Researcher: The target is a gamma-DL-glutamyl hydrolase from Bacteroidota.

Target sequence: MKTTLYSSLLLVFIITACSFKKKEIAKSSVAFENIESLSKRDSIINYAKNYLNAPYLYAGNSPKTGFDCSGFVSFVFNHFEVNLPRSSSGYKNLGKPLNEKDFKVGDVLVFYGYQDRNIVGHLGIICKADGMQSEFIHASSGKAQSVTISSLGSDHYTKRFYKCIDVLEL

Starting minibinder: MTDEEVLEKLENADDLVDFVLVFGEKFAPKKKKSDLKPENIDDELYEKMKEFFEKHPEKKKYFEQVERVKNR

Structure prediction before any mutation:
Amino acid sequence: MKTTLYSSLLLVFIITACSFKKKEIAKSSVAFENIESLSKRDSIINYAKNYLNAPYLYAGNSPKTGFDCSGFVSFVFNHFEVNLPRSSSGYKNLGKPLNEKDFKVGDVLVFYGYQDRNIVGHLGIICKADGMQSEFIHASSGKAQSVTISSLGSDHYTKRFYKCIDVLEL
Amino acid sequence: MTDEEVLEKLENADDLVDFVLVFGEKFAPKKKKSDLKPENIDDELYEKMKEFFEKHPEKKKYFEQVERVKNR
Repeated sequence: MKTTLYSSLLLVFIITACSFKKKEIAKSSVAFENIESLSKRDSIINYAKNYLNAPYLYAGNSPKTGFDCSGFVSFVFNHFEVNLPRSSSGYKNLGKPLNEKDFKVGDVLVFYGYQDRNIVGHLGIICKADGMQSEFIHASSGKAQSVTISSLGSDHYTKRFYKCIDVLEL
Repeated sequence: MTDEEVLEKLENADDLVDFVLVFGEKFAPKKKKSDLKPENIDDELYEKMKEFFEKHPEKKKYFEQVERVKNR
């Protein structure tokens, strides 16, 4: 009788301890995956920033010769085994548009063209997420004529904003 | 469009396509936008662009991409 009660208590304790440990492991796994995802996004932007001031080159996609907007985005993400369209027009229907509260570092901003506001004409990679005040790295032929950082919150880019997409979750 | 307005538009452009469209508006307003592409700049428009940057030598860097594509 005493042995039977002791065995029943031990079984209940083991089952309870296993259930607690299983929940703790699951919680740790979620936290680890979140940390790994943030590290990957930071790695993407750290890689992209190595090419700040690389020259603008029409139809360029190489750090040796220079980049256009989609060539730069493709080059950066290819390093991380993410294959993206070579032309900005390929982004028109790519991905699901994000709400500004969900913008993250490494998301791609898609803009209408400067002289032709009816087509997709420019791209950038968010390097500092702050909704519609986010900063992005891009190759531009304008004042910088290079890979540079600009603000989505400027009137110039806010007016041309089409969408932001998470290219890691296509 | 004034020369100053052209130069302001070029500073705000993001792509060489924008450059060609700006100069097409100024010097070839009867051409269709679909005919105004960096890879197919006609000689007349190219010479107008060249003449423009001869007047604005401090902005010659904007023209270098056009020269590269035209002479490719």

Modeller: All structures and binding changes here are computed, not measured in the lab.

Researcher: The first design is E11L+V69A. Binder Glu11 makes a backbone hydrogen bond with target Lys143, and Val69, in helix 4, rests on target Tyr58. What happens?

Modeller: Predicted binding is weaker. Both contacts survive, but binder Gln65 loses its hold on target Leu57 and the Tyr58 backbone. The smaller alanine may support helix 4 less well, though either substitution could be responsible.

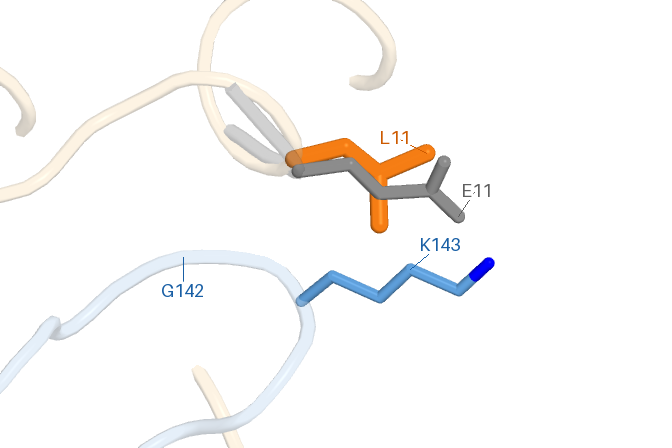
E11L beside target Gly142 and Lys143, with the old side chain gray, the new one orange and target residues blue. Here and below, any dashes link polar atoms that lie close in one sampled model; the text counts only contacts that most of the models share.

Researcher: What about D18E? Asp18, in helix 2, lies against target Tyr114 and Gln115, bonding to the latter's backbone.

Modeller: The calculation disfavors it. Glutamate also reaches target Gly113 and the Tyr114 backbone, while binder Phe19 leaves target Ser141. The extra length may shift the helix.

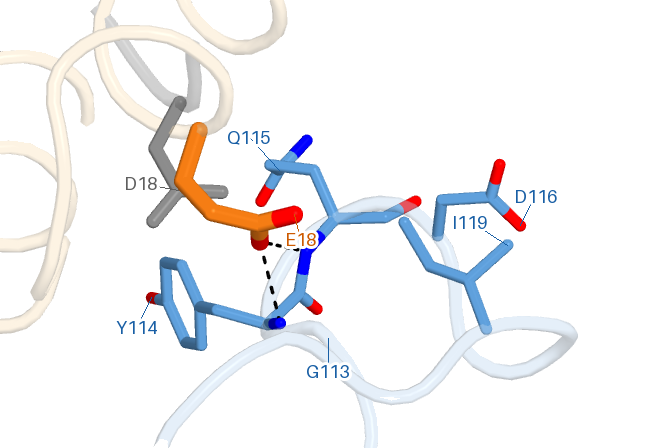
D18E with target Gly113, Tyr114 and Gln115.

Researcher: And D15S? Asp15, in the loop before helix 2, hydrogen-bonds to target Tyr56 and, through its backbone, to Ser141.

Modeller: Predicted affinity is higher, making this the parent sequence. Serine keeps only the Ser141 bond, but binder Asp18 gains a salt bridge to target Arg160, and Asp14 a hydrogen bond to target His156. A small, neutral residue may let the loop settle better.

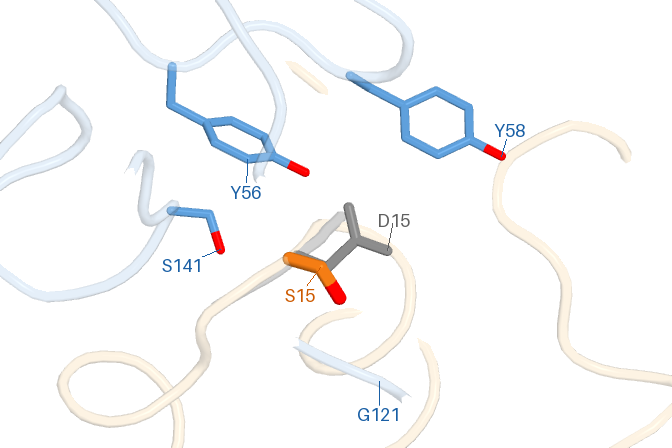
D15S near target Tyr56 and Ser141.

Researcher: Next is L16E+P38I. Leu16 and the loop residue Pro38 both lean on target Tyr58, and Leu16's backbone bonds to target Tyr56.

Modeller: Predicted binding is far weaker, with no reliable placement of the binder. A charge against the aromatic ring could be costly, as could losing proline's rigidity.

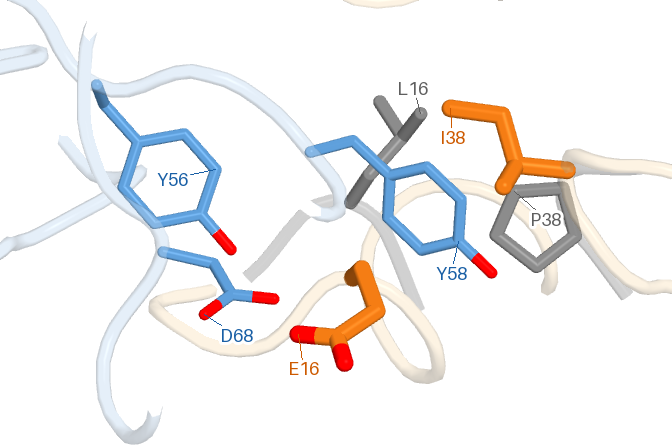
L16E+P38I with target Tyr56 and Tyr58.

Researcher: How does S15D+K30D fare? Ser15's backbone bonds to target Ser141, while Lys30, in a loop, has no lasting target contact.

Modeller: The modelled interaction gets weaker. Asp15 touches target Tyr56, and the binder loses the Asp18 salt bridge and Asp14's bond to target His156. That reverses the earlier gains, pointing to position 15, although K30D may contribute.

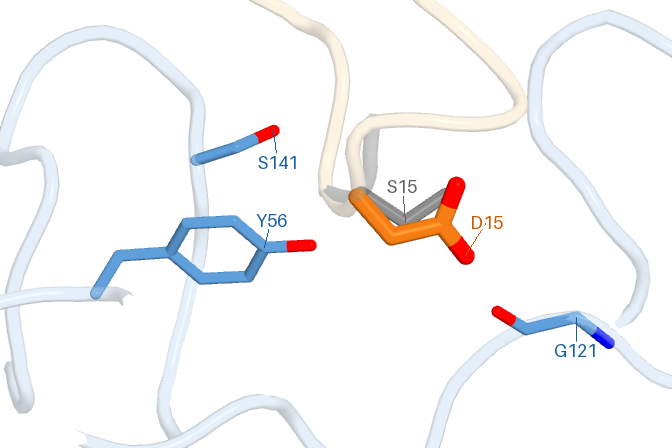
S15D beside target Tyr56 and Ser141.

Researcher: What of V22I+Q65M? Val22, in helix 2, sits on target Tyr114. Gln65 touches target Leu57 and bonds to the Tyr56 and Tyr58 backbones.

Modeller: Predicted affinity is about the same, so the parent sequence stays. Ile22 remains on Tyr114, and Met65 trades the hydrogen bonds for packing against target Tyr56, Ser141 and Gln145. Those changes may offset each other.

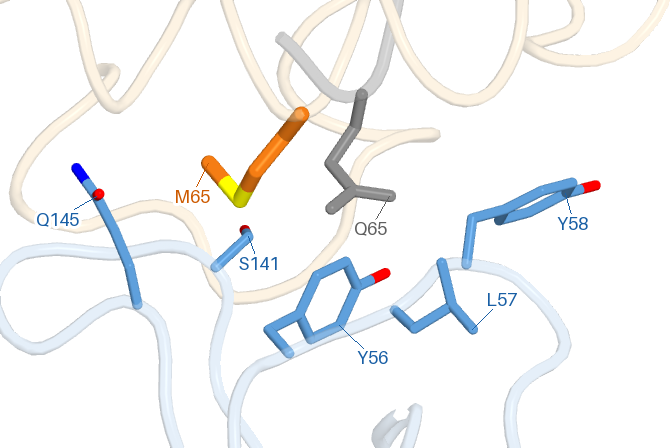
Q65M among target Tyr56, Leu57, Tyr58, Ser141 and Gln145.

Researcher: Then D18W+E25F? Asp18 touches target Tyr114 and pairs with Arg160. Glu25, further along helix 2, hydrogen-bonds to that tyrosine.

Modeller: This pair is strongly disfavored by the calculation, and no dependable complex emerges. Neither aromatic side chain can replace the acid's polar interaction, and their bulk may crowd the site.

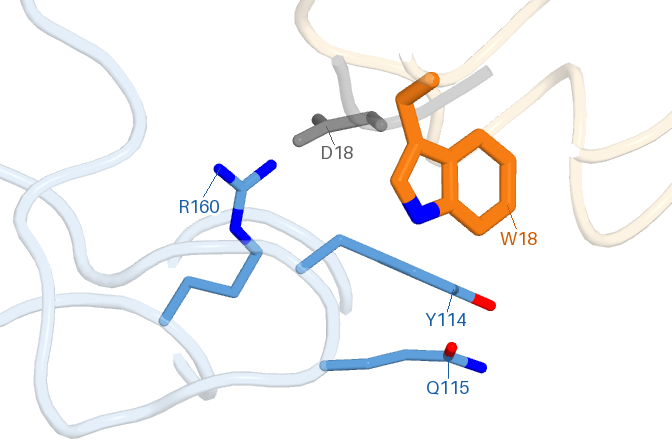
D18W with target Tyr114, Gln115 and Arg160.

Researcher: Now take D18E+V22I. Both original residues contact target Tyr114, and Asp18 has its salt bridge to target Arg160.

Modeller: Predicted binding is stronger, and both substitutions enter the parent sequence. These contacts persist, and binder Phe19 returns to target Ser141. D18E was disfavored alone in the starting design, so context seems to matter: with Ser15 and Ile22 present, glutamate reaches Arg160, which it previously did not.

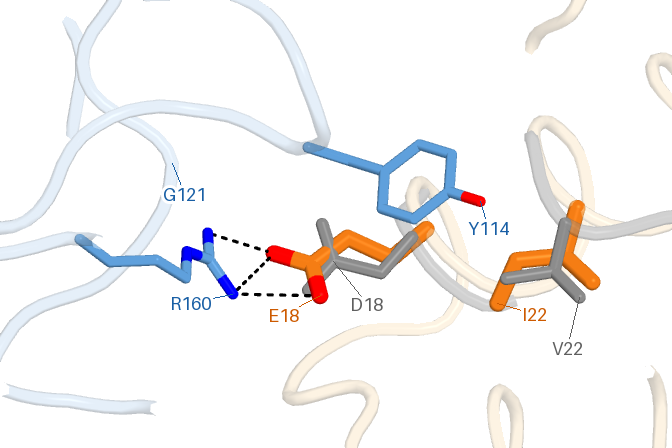
D18E+V22I with target Tyr114 and Arg160.

Researcher: What does E18N+P38L+K61R do? Glu18 meets target Tyr114 and Arg160, Pro38 meets target Tyr58, and Lys61, in helix 4, lies along target Gln145.

Modeller: Predicted affinity is much lower. Leu38 stays on Tyr58 and Arg61 adds a bond to target Lys143's backbone, but neutral Asn18 loses the salt bridge. Binder Asp14 also loses its bond to target Ser140. These polar losses are plausible causes, though no substitution is isolated.

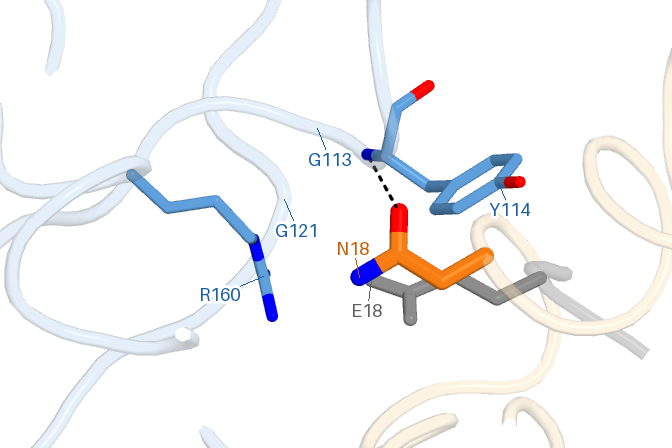
E18N near target Gly113, Tyr114 and Arg160.

Researcher: And L16R+E18Y+K61T? Leu16 contacts target Tyr56 and Tyr58, Glu18 target Tyr114 and Arg160, and Lys61 target Gln145.

Modeller: The modelled interaction gets far weaker, leaving the binder's position uncertain. Putting a charge at 16 while removing one at 18 may mismatch both patches, and the shorter threonine could matter too.

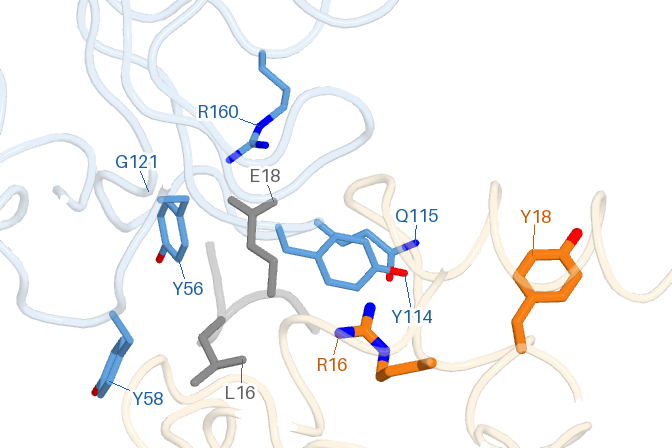
L16R+E18Y laid onto the parent sequence's pose, with target Tyr56, Tyr58, Tyr114 and Arg160.

Researcher: Next comes A13L+S15D+E25Y. The loop backbone bonds to target Ser140 and Gly142 at Ala13, and to Ser141 at Ser15. Glu25 bonds to target Tyr114.

Modeller: Together they are predicted to weaken binding greatly. Leu13 reaches Tyr114 and Asp15 bonds to target Tyr56, but Tyr25 only grazes target Gln115. Binder Leu21 and Ile22 both leave Tyr114, suggesting that helix 2 loses its seat.

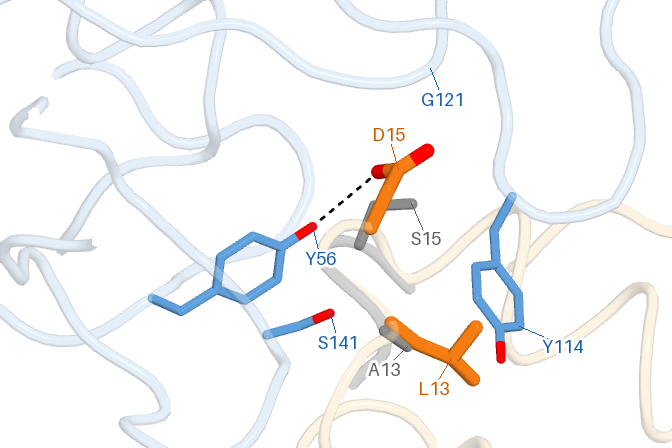
A13L and S15D with target Tyr56, Tyr114 and Ser141.

Researcher: What about L16I+E18F+L21A? Leu16 contacts target Tyr56 and Tyr58. Glu18 and Leu21 flank target Tyr114, with Glu18 also pairing with Arg160.

Modeller: Predicted affinity is lower. Ile16 touches both its tyrosines but lacks leucine's backbone bond, and Ala21 still reaches Tyr114. Phe18 lies against target Tyr114, His156 and Arg160, so a ring can fit, but its packing may not repay the lost salt bridge.

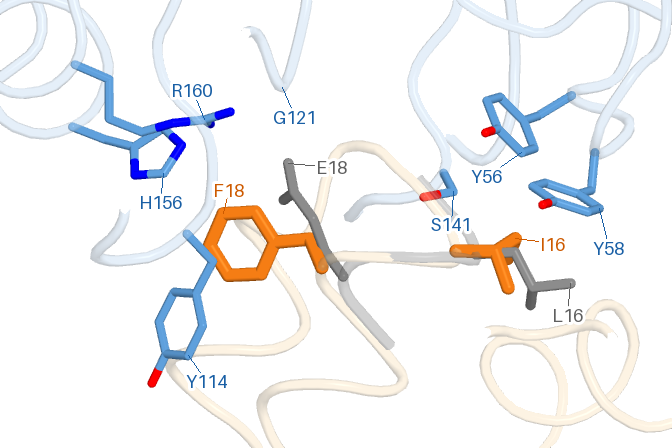
L16I and E18F with target Tyr56, Tyr58, Tyr114, His156 and Arg160.

Researcher: And S15D alone, where serine has just its backbone bond to target Ser141?

Modeller: The calculation disfavors it. Aspartate keeps that bond and adds one to target Tyr56, so the contacts don't explain the result. Stripping water from a carboxylate here may cost more than the bond returns.

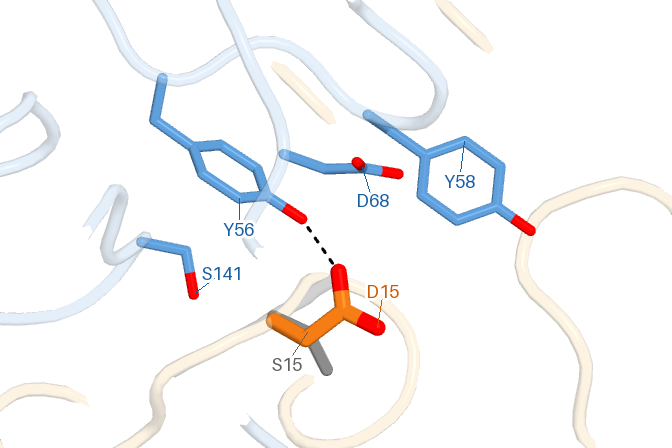
S15D with target Tyr56, Tyr58 and Ser141.

Researcher: How about V17E+F19I+K33R? In helix 2, Val17 skims target Tyr58 and Phe19 rests on target Ser141. Lys33, in a loop, brushes target Tyr114 and Gln115.

Modeller: The modelled interaction gets stronger, and this becomes the parent sequence. Glu17 settles against Tyr58, Ile19 hardly meets Ser141, and Arg33 hydrogen-bonds to the Tyr114 backbone. Firmer contact with both tyrosines may help, but the credit cannot be divided.

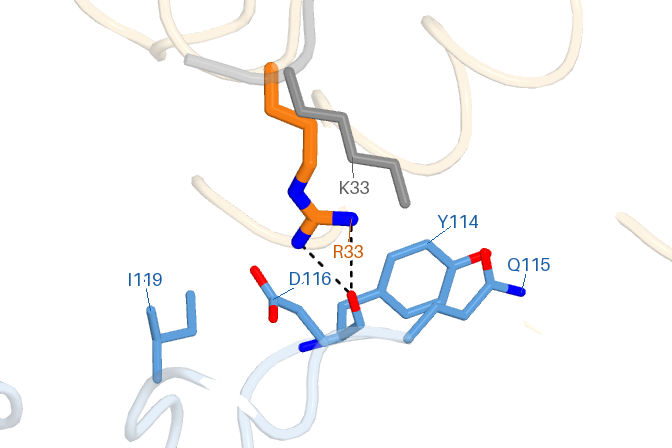
K33R beside target Tyr114 and Gln115.

Researcher: What does E17P do to Glu17's contact with target Tyr58?

Modeller: Predicted binding is essentially unchanged, and Glu17 is retained. Proline also lies against the ring, suggesting that the charge is dispensable. Helices often tolerate proline this near their start.

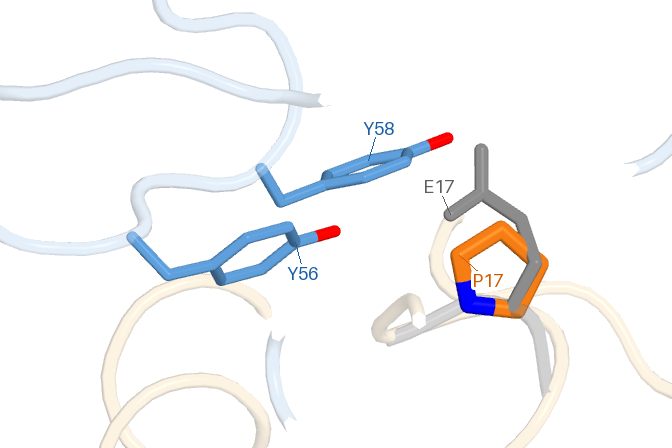
E17P near target Tyr56 and Tyr58.

Researcher: Which design is best overall?

Modeller: The one carrying D15S+V17E+D18E+F19I+V22I+K33R, whose predicted binding is far stronger than the starting design's.

Its sequence is: MTDEEVLEKLENADSLEEIVLIFGEKFAPKKKRSDLKPENIDDELYEKMKEFFEKHPEKKKYFEQVERVKNR

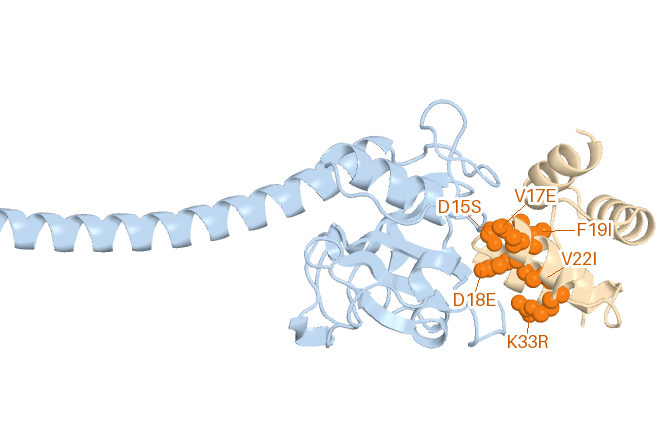
The final complex, with the target pale blue, the binder pale orange and side chains differing from the start as orange spheres.

Researcher: So what does this target want from a binder?

Modeller: The predictions favor a loop, binder residues 11 to 15, whose backbone bonds to target Ser141, Gly142 and Lys143. Within it, Asp14 engages target Ser140, Tyr157 and Arg160, though it was never varied. Position 15 does better with small, neutral serine than with aspartate.

Alongside Ser15, the calculation favors an acid at 18 that pairs with target Arg160. Target Tyr114 takes aliphatic side chains at 21 and 22, plus hydrogen bonds from binder Glu25 and Arg33. Target Tyr58 is covered by binder Leu16, Pro38 and Val69, with either glutamate or proline at 17.

The predictions argue against charges at 16, neutral replacements at 18, aromatics at 25 and replacing Pro38, although all of these appeared only in combinations. Extra contacts alone do not ensure higher predicted affinity.